Designing a nanobody against an Anaerolineae conjugal transfer protein

This site posed a problem of mixed chemistry. The target, a conjugal transfer protein from an Anaerolineae bacterium, presented acidic helical surface, exposed strand backbone, nonpolar side chains and scattered positive charges, all of which one nanobody had to accommodate. Every structure and every effect on binding described here came from computation rather than experiment.

Target sequence: MYSTKCSSCSQPITLKTEEIREAVAEAEAQNFTHYQMPCPKCRRPVKIPVKLLKLKLPRQTSEPASEPGSESK

Starting nanobody: QVQLQESGGGLVQPGGSLRLSCAASGSVSRNANRGWYRQTPGNQRELVATIFAGGTTRYADSLKGRFTISRENAENTVYLQMNSLKPEDTAIYYCKYMMVDHHGILYSYWGQGTQVTVSS

The predicted pose of the binder on its target:
């Protein structure tokens, strides 16, 4: 989870892992450095550094990380 | 809980116009923020426009002046007016609602998408 507050109205805003994952994917595809979302209470933009959101995600294991115990040498 | 249905897509010639609609059903908060996104094959979804709960709008820089987002006063329908359409605008267009619950947790809801094709 990632938590922040709107600077104007102090509305707490928490993103769950699913929303964080969506936000990072969209920002990276468009080369945004910040994910922007509107505050639902005060209507001002809330900007979140994508770098901070990425730190809250589980490590992606897209590469073959495990060897089946083979050690040819 | 919230169900979104887009409509208004179709085939249009370059320079033409379309108006997309997104109707929401279910437990929609009056504090919901609404947006339109689009996706082409092989690419991730990109932001098109957002209308905040207070009525302020934001557009992707590449689309300024051609697209307009608006909403009904009842906040259960959001529109995207697309003018001066180009073949590059060919994509599936999705609407998205974002709402914060009483614990401050943000939830996102996506529609199923509507196809827009701009072809000469």
């Amino acid at each position: 989870m990632y938590s922040t507050k709107c600077s104007s109205c102090s509305q707490p805003i928490t993103l769950k892992t699913e929303e964080i994952r969506e936000a990072v994917a969209e920002a990276e595809a468009q080369n945004f450095t910040h994910y922007q979302m509107p505050c639902p209470k005060c209507r001002r933009p809330v900007k979140i550094p994508v770098k901070l959101l990425k730190l809250k995600l589980p490590r992606q294991t897209s590469e073959p990380a495990s060897e089946p115990g083979s050690e040819s040498k | 809980q919230v169900q979104l249905q887009e409509s208004g897509g179709g085939l249009v010639q370059p320079g033409g116009s379309l108006r997309l609609s997104c109707a929401a059903s279910g437990s929609v908060s009056r504090n919901a923020n609404r947006g339109w996104y689009r996706q082409t094959p092989g690419n991730q979804r990109e932001l098109v426009a957002t209308i905040f709960a207070g009525g302020t709008t934001r557009y992707a820089d590449s689309l300024k002046g051609r697209f307009t987002i608006s909403r009904e006063n009842a906040e259960n329908t959001v529109y995207l007016q697309m003018n001066s359409l180009k073949p590059e605008d060919t994509a599936i267009y999705y609407c998205k609602y974002m709402m914060v619950d009483h614990h401050g947790i943000l939830y996102s809801y996506w529609g199923q998408g509507t196809q827009v094709t701009v072809s000469s």

Residues are numbered sequentially along each chain, without an antibody numbering scheme. All changes were made in the binder, each candidate building on the best design so far. At the start, the binder's CDR3 loop paired backbone to backbone with target Thr14, CDR1 and CDR2 lay against target Pro38 and Pro40, and the framework met the helix carrying target Glu22 and Glu26.

For asparagine 33 to aspartate with tyrosine 107 to serine, the model expected binding to fall. In CDR1, Asn33 had hydrogen bonded to the backbone of target Pro38, while Tyr107 in CDR3 had only grazed target Lys16 and Glu19. Aspartate lacks the amide's hydrogen bond donor, which may have mattered, but the candidate could not be placed reliably.

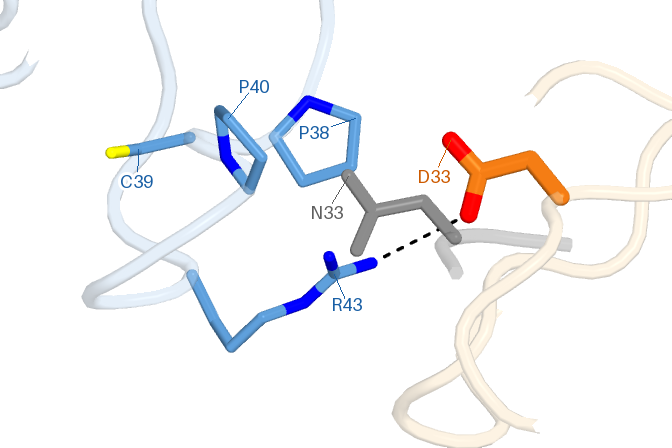
Asparagine 33 to aspartate near target Pro38, Cys39, Pro40 and Arg43, with the old side chain gray, the new one orange and target residues blue. Throughout, dashed lines are the polar contacts of just the one model drawn; the description keeps to bonds found in a majority of the models.

When arginine 30 to serine and asparagine 33 to isoleucine were modeled together, the complex was strongly destabilized, and its geometry was uncertain. Arg30 in CDR1 had no lasting target contact, so suspicion fell on isoleucine, which cannot replace Asn33's side-chain hydrogen bond.

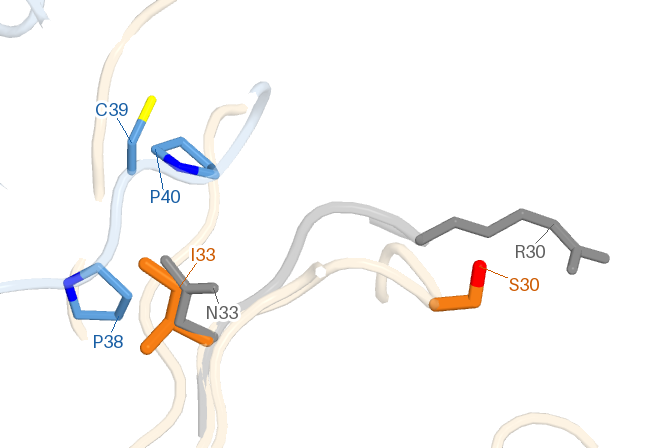
Asparagine 33 to isoleucine and arginine 30 to serine, overlaid on the earlier pose near target Pro38, Cys39 and Pro40.

With asparagine 31 to histidine and glycine 104 to lysine, the binder was expected to bind much less tightly. Asn31 in CDR1 had rested on target Pro40, and Gly104 in CDR3 had paired with the backbone of target Thr14. Larger residues might have crowded either spot, though no dependable structure emerged.

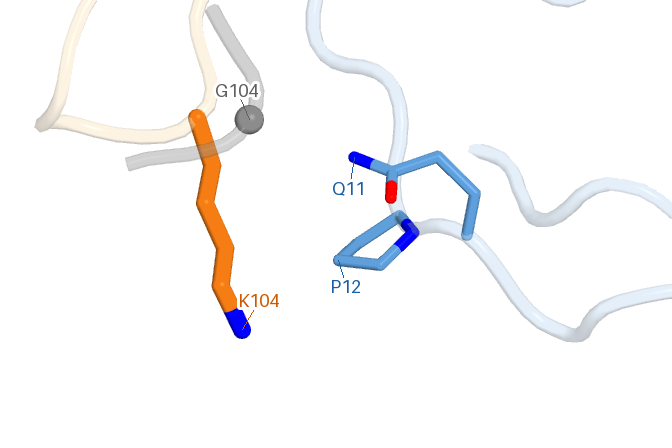
Glycine 104 to lysine, overlaid on the earlier pose near target Gln11 and Pro12.

Under asparagine 31 to serine and tyrosine 107 to phenylalanine, the predicted interface became much weaker, with no trustworthy arrangement. Serine offered less surface to target Pro40, and phenylalanine removed a hydroxyl near target Lys16 and Glu19. The two effects could not be separated.

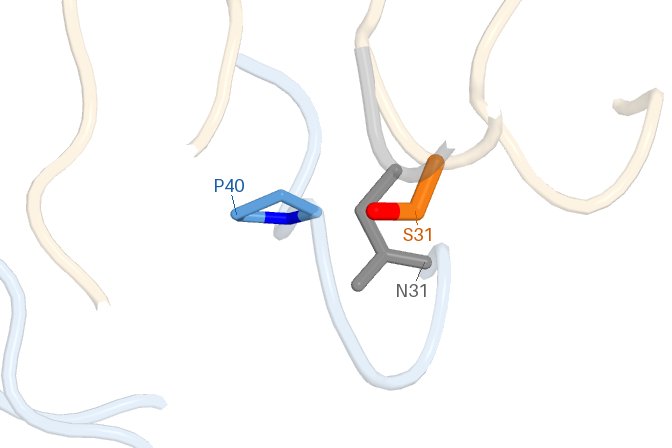
Asparagine 31 to serine, overlaid on the earlier pose near target Pro40.

The predicted affinity of the candidate with glycine 54 to arginine and isoleucine 105 to leucine came out behind. Gly54 in CDR2 had brushed target Arg43, and Ile105 in CDR3 had leaned on target Lys16. Repulsion between the arginines or altered packing could have contributed, but the binding mode was unresolved.

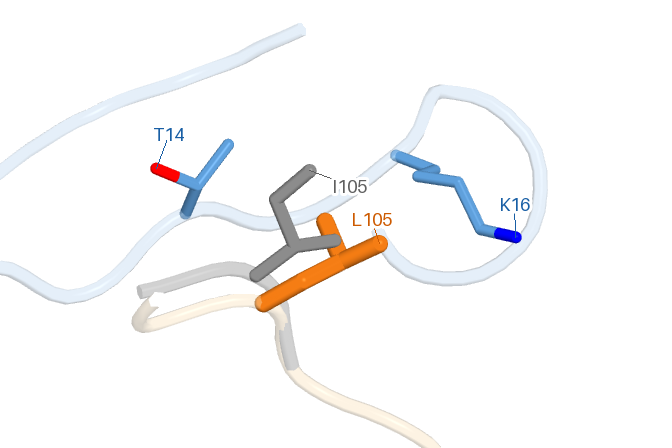
Isoleucine 105 to leucine near target Thr14 and Lys16.

For glycine 54 to asparagine, the model expected binding to hold roughly steady. Asparagine only skimmed target Arg43 and Pro45, apparently adding too little contact to matter. The starting design stayed in place.

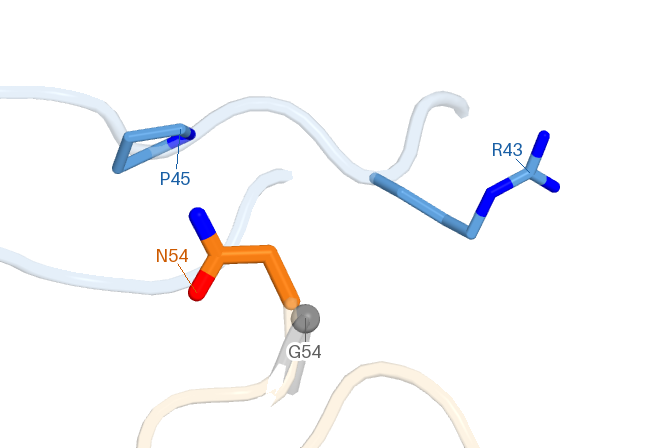
Glycine 54 to asparagine near target Arg43 and Pro45, with the old binder overlaid on the new pose.

When glycine 54 to tryptophan and tyrosine 107 to glutamate were modeled, the complex was greatly stabilized. The broad indole ring covered target Gln36, Met37, Pro38, Arg44 and Pro45, and Glu107 formed a salt bridge with target Lys16. Binder Asn31 and Ala53 also gained packing. Two marginal positions had become substantial contacts, plausibly through burial and charge pairing, although their shares were unknown. This became the best design so far.

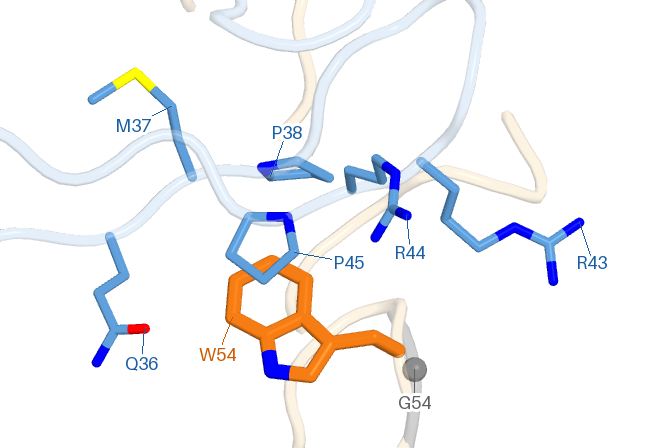
Glycine 54 to tryptophan near target Gln36, Met37, Pro38 and Pro45, with the old binder overlaid on the new pose.

With asparagine 31 to valine and phenylalanine 52 to tyrosine, the binder was expected to bind far less tightly and could not be positioned with confidence. Asn31 had by then been hydrogen bonding to the backbone of target Pro40, which a valine side chain cannot do. Tyrosine also added a hydroxyl where Phe52 in CDR2 had lain against target Gln36.

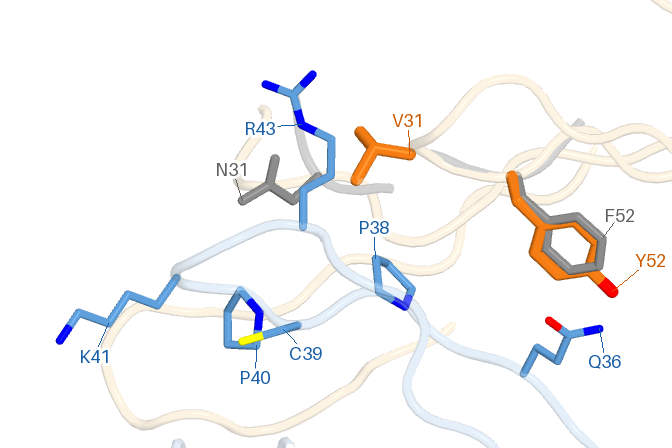
Asparagine 31 to valine and phenylalanine 52 to tyrosine, overlaid on the earlier pose near target Gln36, Pro38, Pro40 and Arg43.

Under asparagine 33 to tryptophan, the predicted interface became weaker. The ring settled against target Met37 and Pro38, but Asn33's hydrogen bond, by then to the backbone of target Gln36, was gone. Binder Asn31, Met98 and Val100 also lost packing. Despite some gains elsewhere, bulk seemed a poor substitute for a small polar anchor.

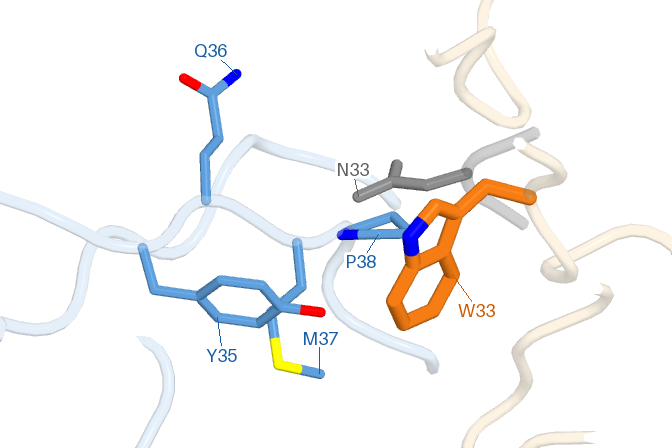
Asparagine 33 to tryptophan near target Tyr35, Gln36, Met37 and Pro38.

The predicted affinity of the candidate with phenylalanine 52 to isoleucine and methionine 98 to phenylalanine came out far behind, without a credible pose. Phe52 had contacted target Gln36, and Met98 in CDR3 had fitted against target Tyr35 and Met37. Both replacements were nonpolar too, suggesting that shape mattered at one position or both.

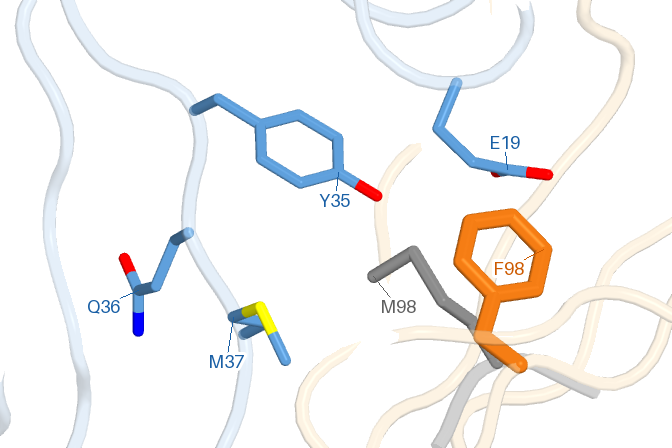
Methionine 98 to phenylalanine near target Glu19, Tyr35, Gln36 and Met37.

For arginine 30 to serine with tyrosine 59 to asparagine, the model expected binding to rise. Arg30 had come to sit near target Arg43, and serine probably relieved that repulsion, while position 59 in CDR2 made no steady contact either way. Binder Asn31 moved its hydrogen bond from the backbone of target Pro40 to that of Cys39, and binder Lys96 paired with target Glu22. Both changes were carried forward.

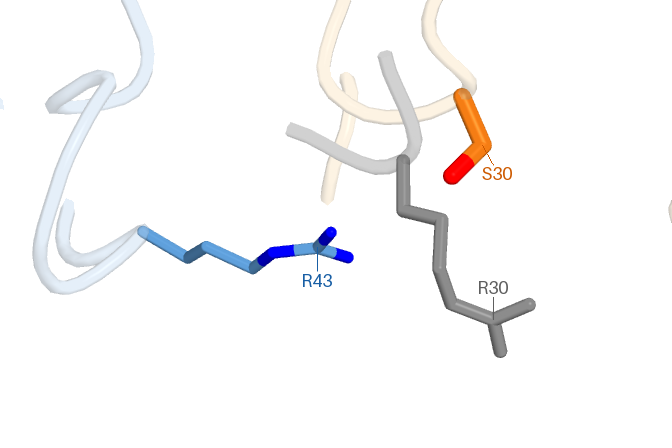
Arginine 30 to serine near target Arg43.

When methionine 99 to tryptophan was modeled, the complex was stabilized. Neither side chain at this CDR3 position steadily touched the target, so direct contacts did not explain the gain. The effect may have been indirect, since binder Tyr37 and Val100 regained packing on target Glu26 and Ile13, and binder Glu107 no longer lay near the like-charged target Glu19. This became the best design so far.

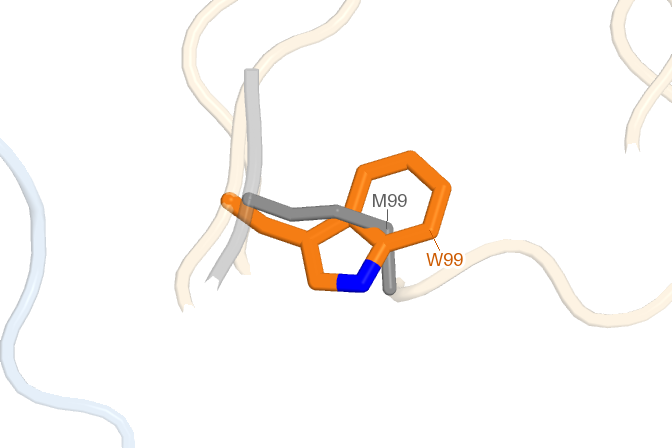
Methionine 99 to tryptophan, with no target residue close enough to draw.

With threonine 56 to serine and glutamate 107 to arginine, the binder was expected to bind less tightly. Position 56 in CDR2 stayed clear of the target, whereas Arg107 replaced the salt bridge to target Lys16 with two neighboring positive charges.

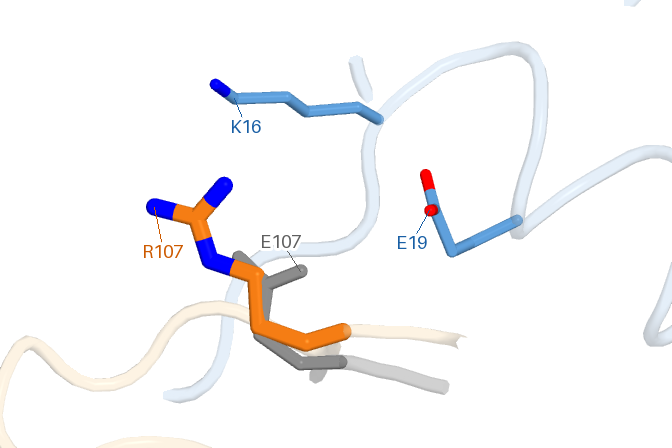
Glutamate 107 to arginine near target Lys16 and Glu19.

Under glutamate 107 to arginine alone, the predicted interface likewise became weaker, so this change was enough to cause a loss. Arginine again faced target Lys16, and new contacts along the target helix did not compensate. Charge pairing with that lysine appeared to matter.

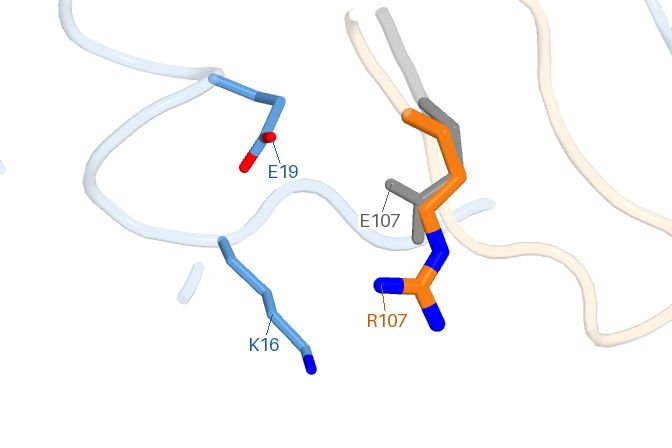
Glutamate 107 to arginine as a single change, near target Lys16 and Glu19.

The predicted affinity of the asparagine 33 to tryptophan candidate, now built on a design containing Ser30, Asn59 and Trp99, came out far behind. Tryptophan again traded the hydrogen bond to target Gln36 for packing on Met37 and Pro38. The binder shifted, and its Asn31 lost contact with target Pro38, Cys39 and Arg43, suggesting that the ring displaced neighboring CDR1 anchors.

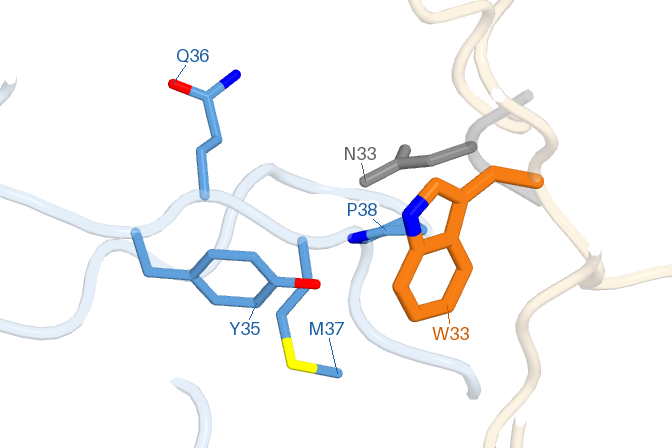
Asparagine 33 to tryptophan beside target Tyr35, Gln36, Met37 and Pro38.

For tryptophan 54 to aspartate, the model expected binding to fall sharply. Aspartate made a salt bridge with target Arg43, but the ring's coverage of target Gln36, Met37, Pro38 and Pro45 vanished and the binder moved. Broad packing seemed worth much more here than a charge pair.

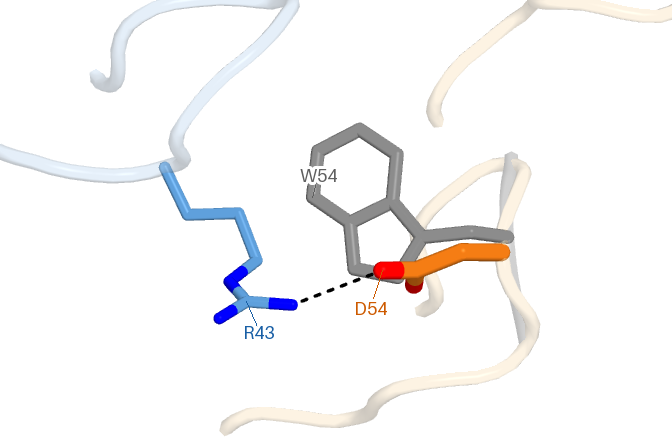
Tryptophan 54 to aspartate near target Arg43, with the old binder overlaid on the new pose.

When asparagine 31 to leucine and arginine 58 to leucine were modeled, the complex was strongly destabilized. Leu58 in CDR2 touched target Phe32 as arginine had. Leu31 lay against target Pro40 and Arg43 but lost the hydrogen bond to the backbone of Cys39, making it the likelier cause, though it was not tested alone.

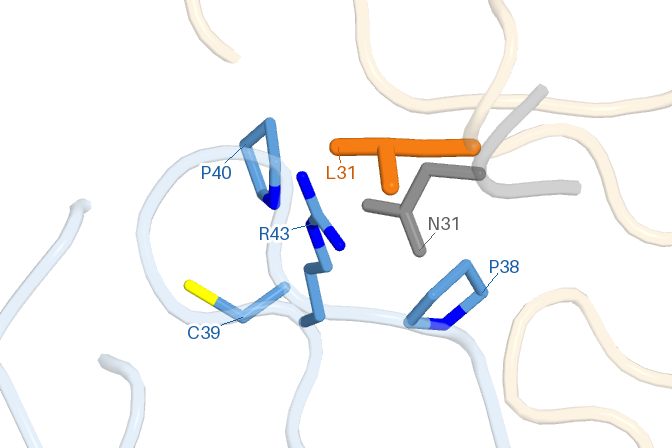
Asparagine 31 to leucine near target Pro38, Cys39, Pro40 and Arg43.

With arginine 34 to methionine, the binder was expected to bind about as tightly. Neither residue at this CDR1 position engaged the target steadily, and extra CDR3 packing brought no clear benefit. The change was not kept.

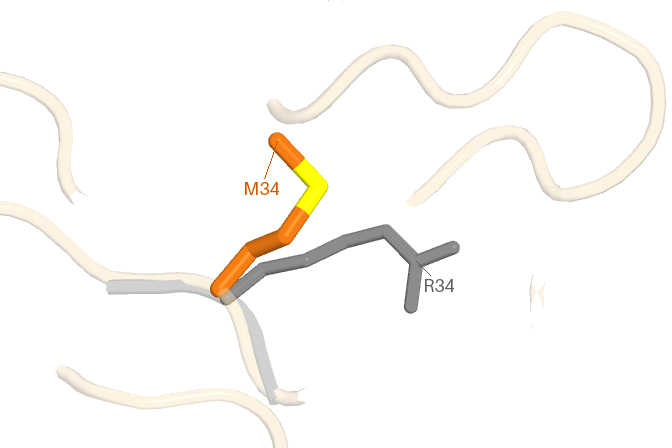
Arginine 34 to methionine, with no target residue close enough to draw.

Under serine 30 to lysine and glycine 104 to arginine, the predicted interface became much weaker, and no reliable complex emerged. Ser30 had been hydrogen bonding to target Arg43, so lysine may have restored the earlier repulsion. Arginine could also have disturbed Gly104's backbone pairing with target Thr14.

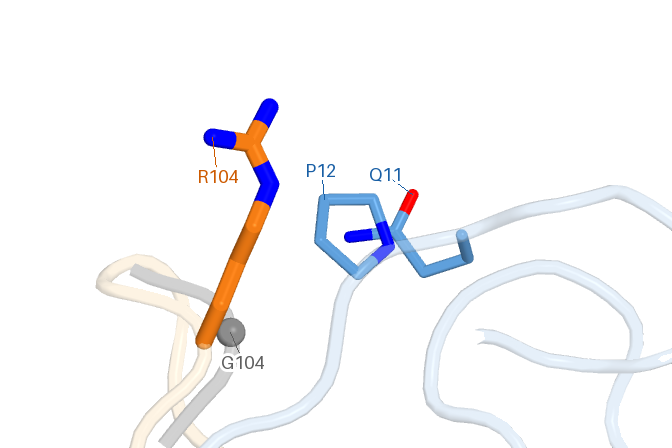
Glycine 104 to arginine, overlaid on the earlier pose near target Gln11 and Pro12.

The best design overall carried arginine 30 to serine, glycine 54 to tryptophan, tyrosine 59 to asparagine, methionine 99 to tryptophan and tyrosine 107 to glutamate. It was predicted to bind far better than the starting nanobody, with a confidently modeled interface.

Final nanobody: QVQLQESGGGLVQPGGSLRLSCAASGSVSSNANRGWYRQTPGNQRELVATIFAWGTTRNADSLKGRFTISRENAENTVYLQMNSLKPEDTAIYYCKYMWVDHHGILESYWGQGTQVTVSS

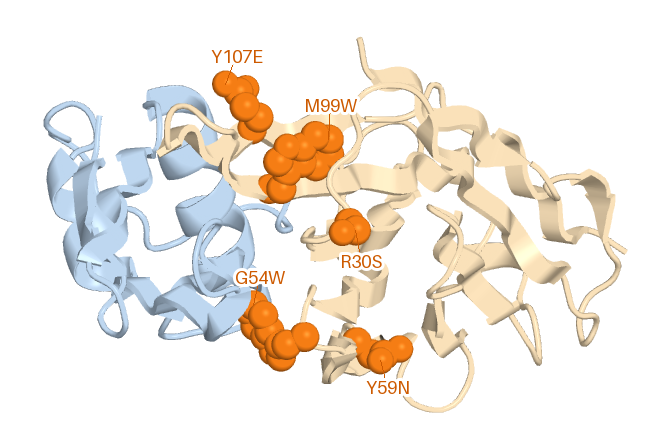
The whole final complex, with the target pale blue, the binder pale orange and side chains that differ from the start as orange spheres.

The predictions favored a large aromatic at binder position 54, covering target Gln36 to Pro38 and Pro45, and an acid at 107 facing target Lys16. In CDR1 they favored small polar side chains, with Ser30 bonding to target Arg43, and Asn31 and Asn33 to the backbone of target Cys39 and Gln36. Binder Trp99 helped without direct contact. The rest of the modeled interface included backbone pairing of binder Gly104 and Leu106 with target Thr14, packing by binder Leu47, Phe52, Met98 and Val100, and hydrogen bonds from binder Tyr37 and Ser108 to target Glu26 and Glu19.

The predictions argued against positive charge facing target Lys16 or Arg43, bulk at binder position 33, and trading the ring at 54 for a salt bridge. They also disfavored replacing binder Asn31, Phe52 or Gly104, although that evidence came only from paired changes.